# A helical minibinder against UPF0237 protein DRG50_00995

A phenylalanine near the C-terminus of the bacterial UPF0237 protein DRG50_00995 marked one edge of the site, a large aromatic side chain beside a sheet of mixed hydrophobic and polar residues. This protein was the target of a 64-residue minibinder. All structures here were computed, and every effect on binding is a prediction, not a measurement.

Target sequence: MAEKVVITVLGKDRVGIVAEISGVLYQNNVNILDINQKILGEEIFAMIMLVDISLCKVSFAELKEKLEEKGQELGLKVMTQHEDIFKFMHRI

Starting binder: DEAEREFKREFRKLSAREKEQFIELLIVFFENGGNREALERWLERNPEYRKYERLFDLFIKMFQ

In the starting model, binder F29, F30, I60 and F63 gathered around that phenylalanine, target F88. Binder helix 2 crossed the sheet at target L10, I44, K77 and M79, while helix 4 lay over target N36, K38 and A46. Helix 1 approached the target hairpin running from L40 to I44, which carries the acidic E42 and E43. Each variant made one replacement in the incumbent, the best binder up to that point.

## Helix 2 on the sheet, helix 1 beside it

L26E put a carboxylate in the middle of helix 2, where the leucine had rested against target L10. The modelled interaction became far weaker, and the binder could no longer be placed with confidence. Burying a charge against a leucine, with nothing to replace its lost water, was the likely cost.

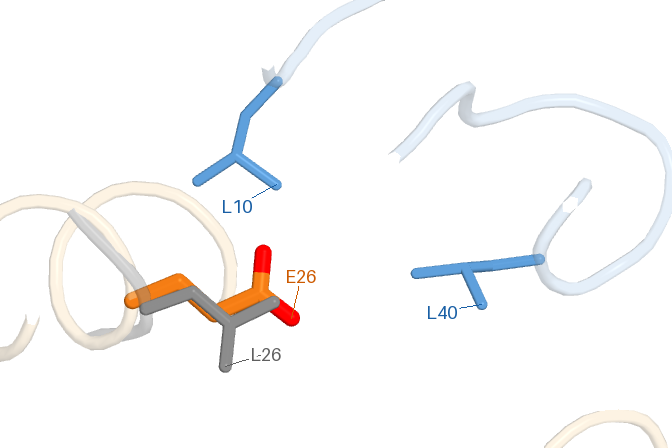
Binder L26E beside target L10 and L40, with the old side chain in gray, the new one in orange and target residues in blue. Each close-up shows one of several predicted models, with close polar atoms joined by dashes; a bond that most other predictions lack is treated as absent in the text.

One turn earlier, I23L exchanged an isoleucine that contacted target I44 for its isomer. This strengthened the modelled interaction, and the variant became the incumbent. L23 only grazed target L10, G11 and I44, and binder F11 lost its packing against target L40, so the contacts did not explain the gain. Leucine's greater preference for helices may have contributed.

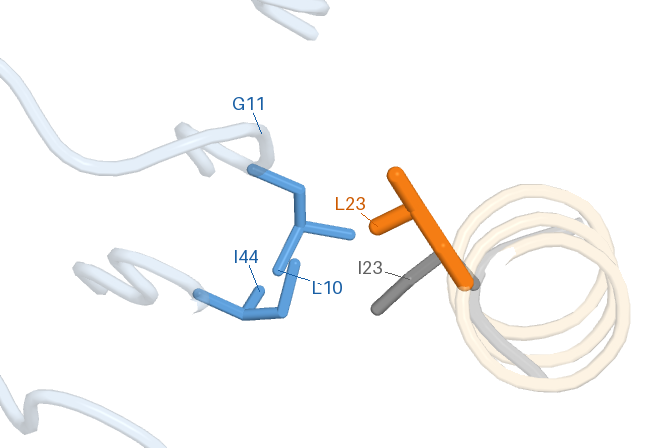
Binder I23L with target L10, G11 and I44.

R12E reversed a charge on helix 1, where the arginine had formed a salt bridge with target E42. The predicted interaction weakened. E12 found no lasting partner, although binder F11 regained target L40. A glutamate facing the acidic hairpin was probably repelled.

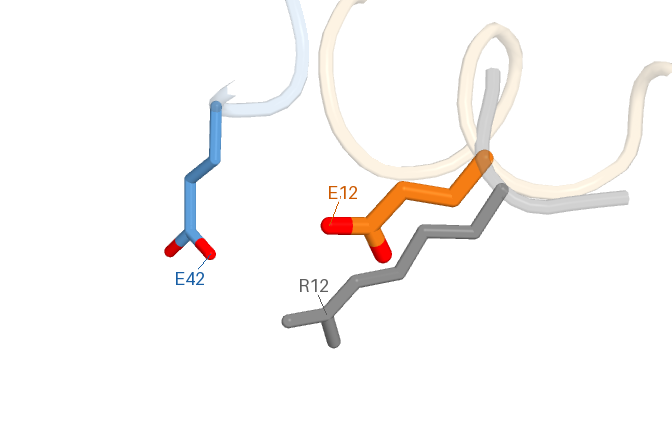
Binder R12E with target E42.

L23W placed an indole where the incumbent's leucine lightly met target L10, G11 and I44. The result was a much weaker modelled interaction, with no dependable arrangement of the two chains. Even opposite a glycine, the gap between helix and sheet was presumably too narrow for tryptophan.

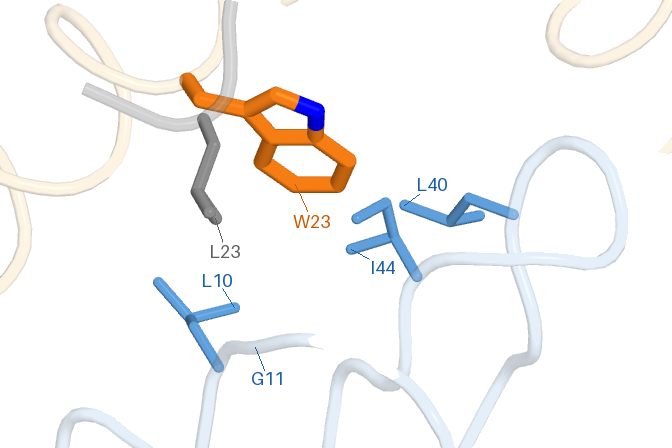
Binder L23W among target L10, G11, L40 and I44.

## The glycine loop and the hydrophobic face

In the loop after helix 2, binder G34 made a main-chain hydrogen bond with the backbone of target F88. G34E gave it an acidic side chain, and the modelled interaction weakened sharply. No reliable complex emerged. The charge could have been responsible, but so could the added bulk or the loss of backbone angles that glycine adopts easily.

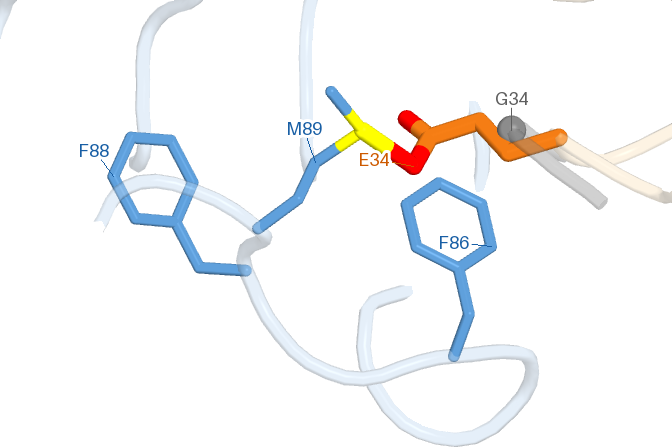
Binder G34E near target F86, F88 and M89.

G34Y replaced the same glycine, hydrogen-bonded to target F88, with an uncharged aromatic residue. Here too the predicted interaction was far weaker and the binder's position uncertain. Since such different side chains fared alike, charge alone was an unlikely explanation. The loop probably needed glycine's small size or conformational freedom to lie against the target backbone.

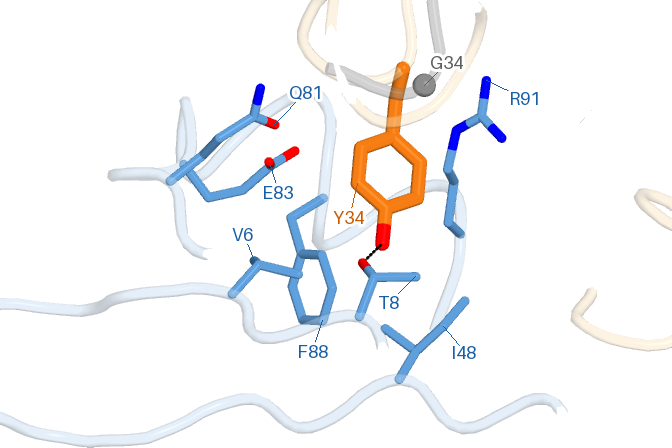
Binder G34Y with nearby target residues, including T8, I48, Q81 and F88.

Back on helix 2, L26Y enlarged a leucine that now just brushed target L10 and L40. The modelled interaction lost much of its strength, leaving no trustworthy pose to inspect. Taken with L26E, this suggested a confined, nonpolar space that accepted neither a charge nor a bulky ring with a hydroxyl. Either replacement might also have disturbed the binder's own core.

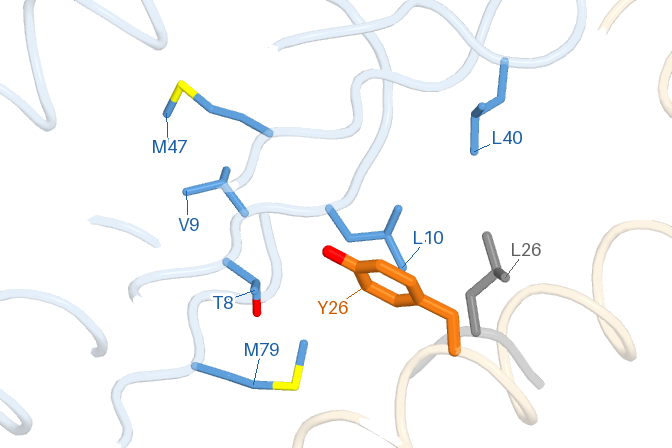
Binder L26Y with nearby target residues, including T8, L10, L40 and M79.

F11R substituted arginine for the helix 1 ring that lay against target G41 and E43. A far weaker predicted interaction followed, and the binder had no well-defined placement. Although the hairpin was acidic, this position apparently needed a flat, nonpolar surface against it more than a complementary charge.

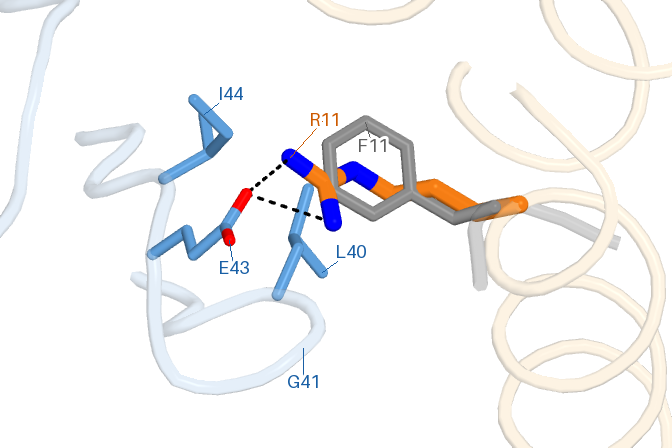
Binder F11R with target L40, G41, E43 and I44.

G33N altered the other loop glycine, whose backbone was hydrogen-bonded to that of target K87. The modelled interaction got weaker. N33 kept the bond and added a contact with target I85, but binder K8 lost its packing and salt bridge with target E42, and binder E31 lost a backbone hydrogen bond to target Q81. Making room for the asparagine may have shifted the binder enough to loosen distant contacts.

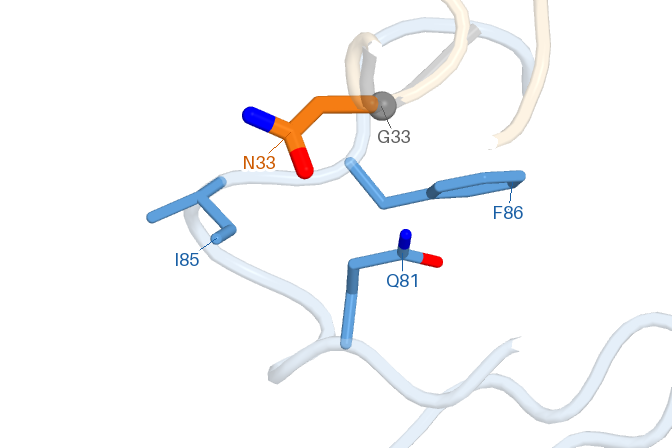
Binder G33N near target Q81, I85 and F86.

## Helix 1 and the acidic hairpin

R12N put a neutral amide in place of the arginine paired with target E42. The strength of the modelled interaction was essentially unchanged, and the incumbent kept R12. N12 skimmed target G41 and E43, while binder N35 picked up a contact with target K87. The salt bridge thus seemed dispensable, which made the added negative charge the likelier problem with R12E.

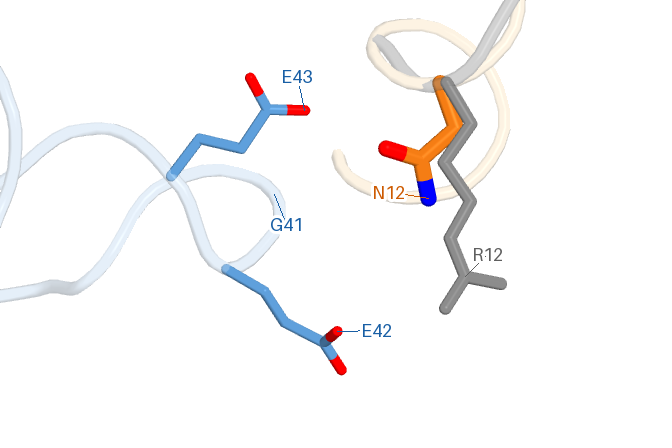
Binder R12N with target G41, E42 and E43.

F11M exchanged the ring lying on target G41 and E43 for a flexible side chain that was still hydrophobic. This greatly weakened the predicted interaction. M11 retained only target G41; binder K8 also parted from target E42, and binder M62 from target L40. With both methionine and arginine faring poorly, the ring's breadth and rigidity probably mattered as well as its hydrophobicity.

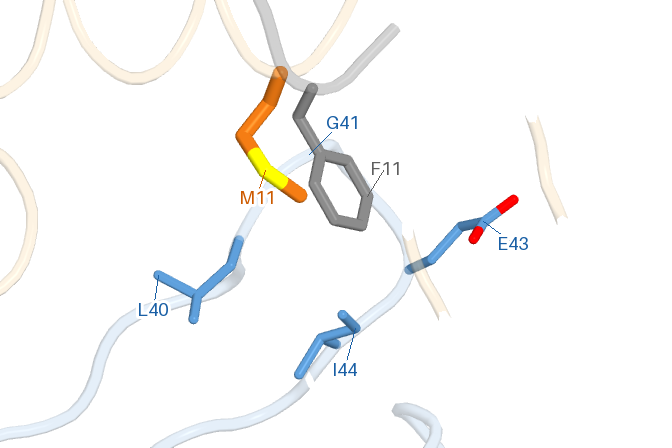
Binder F11M with target L40, G41, E43 and I44.

K8N shortened and neutralized the helix 1 lysine that leaned on target E42 and formed a salt bridge with it. The modelled interaction grew stronger, so K8N joined I23L in the incumbent. N8 hydrogen-bonded to the backbone of target G41, binder F11 recovered target L40, and binder L23 settled against target L10. Across the interface, binder E31 and G33 lost their hydrogen bonds to target Q81 and K87, and binder F63 left target F88. A short amide holding the hairpin backbone plausibly seated helix 1 well enough to outweigh those losses.

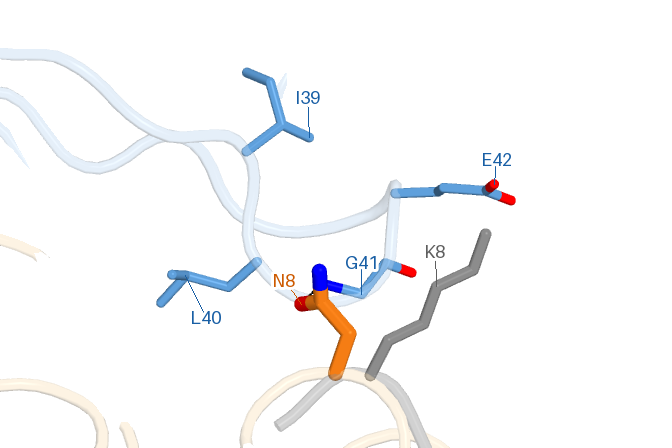
Binder K8N with target I39, L40, G41 and E42.

## The rim of the interface and the N-terminus

Near the end of helix 2, E31K reversed the charge of a glutamate that lay against target K77 and M79 and was salt-bridged to the lysine. The predicted interaction came out weaker. K31 sat close to target K77, so repulsion in place of attraction was the likely cause. Binder G33 and F63 regained target K87 and F88, and binder F59 reached target A46, but these gains did not compensate.

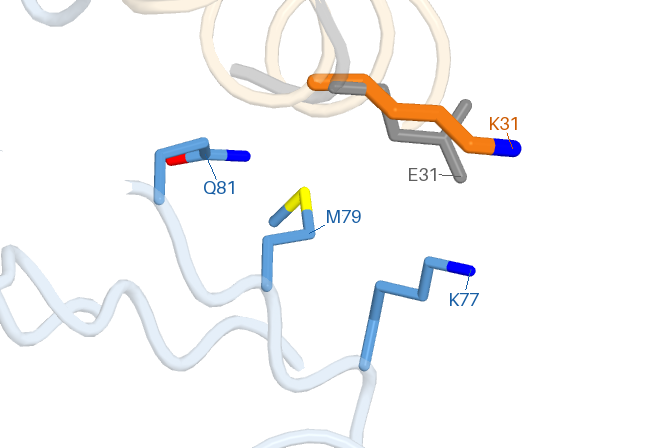
Binder E31K with target K77, M79 and Q81.

D1S changed the binder's first residue, which had no persistent contact with the target. The modelled interaction strengthened, and the replacement was carried forward. S1 also stayed clear of the target, yet the backbone bond from binder G33 to target K87 returned, as did the packing of binder F63 against target F88. No direct contact accounted for this; an effect on the start of helix 1 or on overall charge was possible.

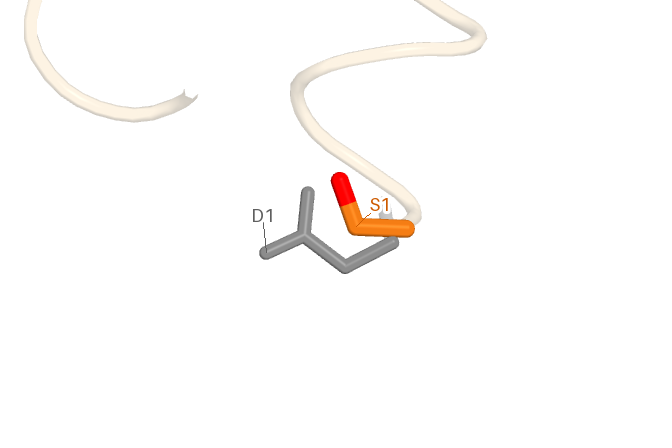
Binder D1S, with no target residue close enough to be drawn.

F29R replaced a helix 2 ring that contacted target F88 with a charged side chain. That weakened the predicted interaction. R29 made only glancing contact with target M89 and I92. Binder I27 and F30 gained target M79 and M89 respectively, but binder G33, I60 and M62 lost their contacts with target K87, F88 and L40. The phenylalanine had probably helped to hold together the hydrophobic enclosure around target F88.

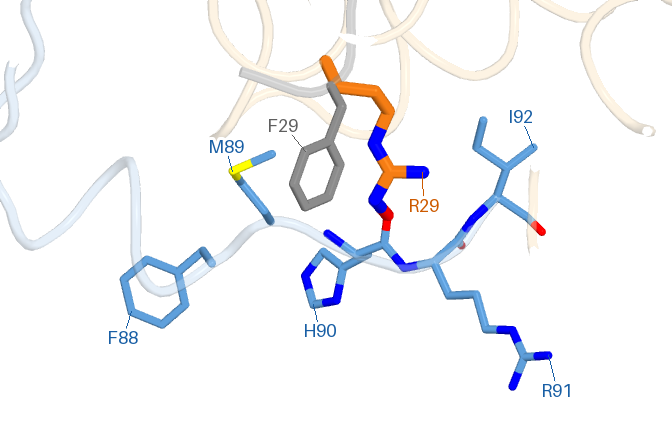
Binder F29R with target F88, M89, H90, R91 and I92.

## The strands flanking the hairpin turn

F7A cut the helix 1 ring resting on target L40 down to a methyl group. The modelled interaction became stronger, making this variant the incumbent. A7 scarcely reached target L40, but binder F22 now lay against that leucine, and binder E31 recovered its backbone bond to target Q81. Binder L26 lost its packing with target L10, as did binder F59 and M62 with target L40. The ring may have crowded this region, so that removing it let the helices settle differently.

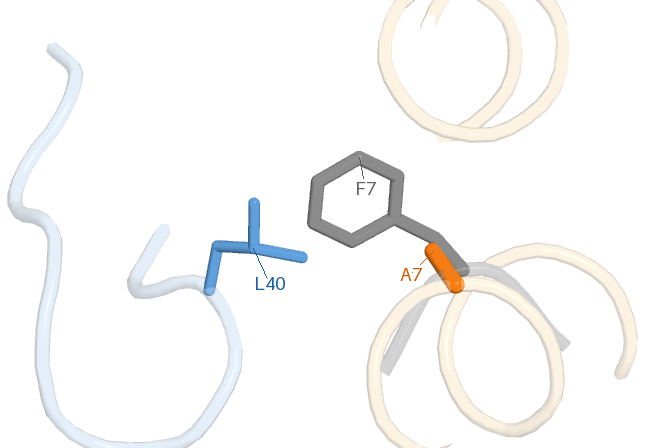
Binder F7A with target L40.

N8K restored the original lysine in place of the asparagine, which now both touched target G41 and hydrogen-bonded to its backbone. With the lysine back, the predicted interaction was weaker. K8 merely brushed target L40, G41 and E42 and did not remake its salt bridge, although binder I27 gained target L10 and binder F59 regained target L40. Asparagine had now been preferred in two backgrounds, supporting the inference that its bond to the hairpin backbone mattered.

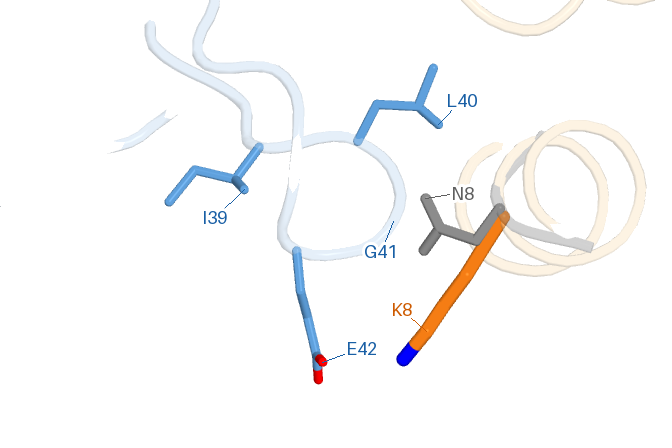
Binder N8K with target I39, L40, G41 and E42.

Early in helix 2, K19R swapped one basic residue for another where the lysine lay along target E43 in a salt bridge. The modelled interaction stayed about as strong, and K19 was retained. R19 preserved the salt bridge without the packing, and binder N8 lost its packing against target G41. Either cation appeared adequate here.

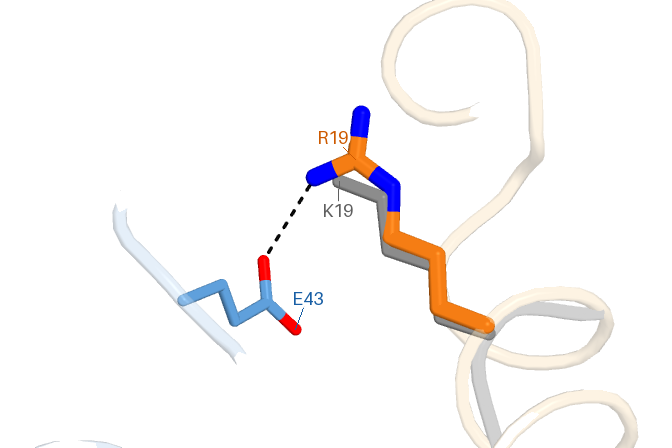
Binder K19R with target E43.

On helix 4, F59H introduced a smaller, polar ring where phenylalanine contacted target A46. The predicted interaction weakened greatly. H59 lay against target L40 instead, and binder F22 lost its contact with that residue. Imidazole nitrogens were probably costly to bury in this nonpolar region, and they may have disrupted packing between the binder's helices.

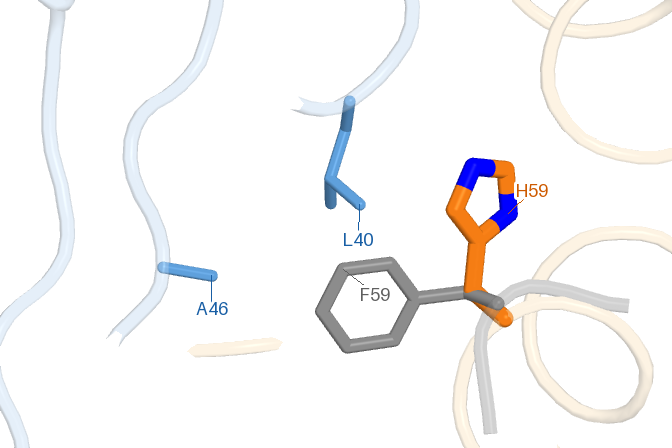
Binder F59H with target L40 and A46.

## The interface as a whole

The best design was D1S+F7A+K8N+I23L. Its modelled interaction was far stronger than that of the starting binder, and its interface was predicted with confidence.

Final binder: SEAEREANREFRKLSAREKEQFLELLIVFFENGGNREALERWLERNPEYRKYERLFDLFIKMFQ

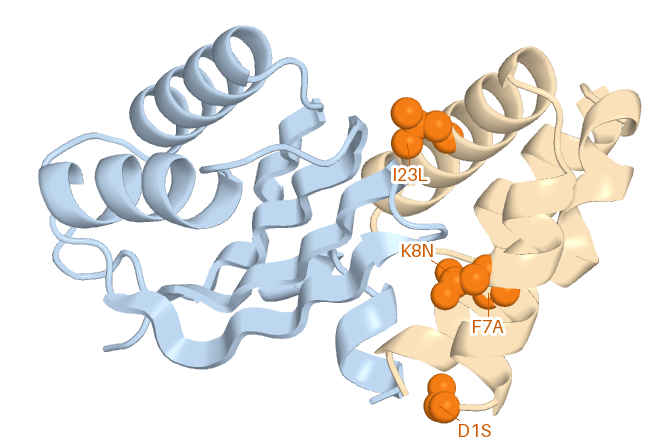
The final complex, with the target in pale blue, the binder in pale orange and the side chains of D1S+F7A+K8N+I23L as orange spheres.

The predictions favor a broad hydrophobic face that covers the sheet and encloses target F88. Binder F30 spanned target T8, L10, I48, M79, F86 and F88, while binder F63 covered target N36, K38, A46, I48 and F88. Neither was varied, so their importance is inferred from contacts alone, as is that of binder I27, I60 and M62. Phenylalanine was preferred to arginine at binder position 29 and to histidine at 59. Leucine suited positions 23 and 26, where large aromatics are best avoided, as is an acid at 26. Glycine was favored at 33 and especially 34, where the two backbones approached each other.

At the target hairpin, the predictions favor phenylalanine at binder position 11, asparagine at 8 to bond to the backbone of target G41, and a small residue at 7, with binder F22 covering target L40. Serine was preferred to aspartate at binder position 1 without any direct contact.

Around the rim, they favor an acid at binder position 31 opposite target K77, while lysine or arginine served at 19 opposite target E43, and arginine or asparagine at 12. Placing a like charge beside target E42 or K77 weakened the modelled interaction and is best avoided.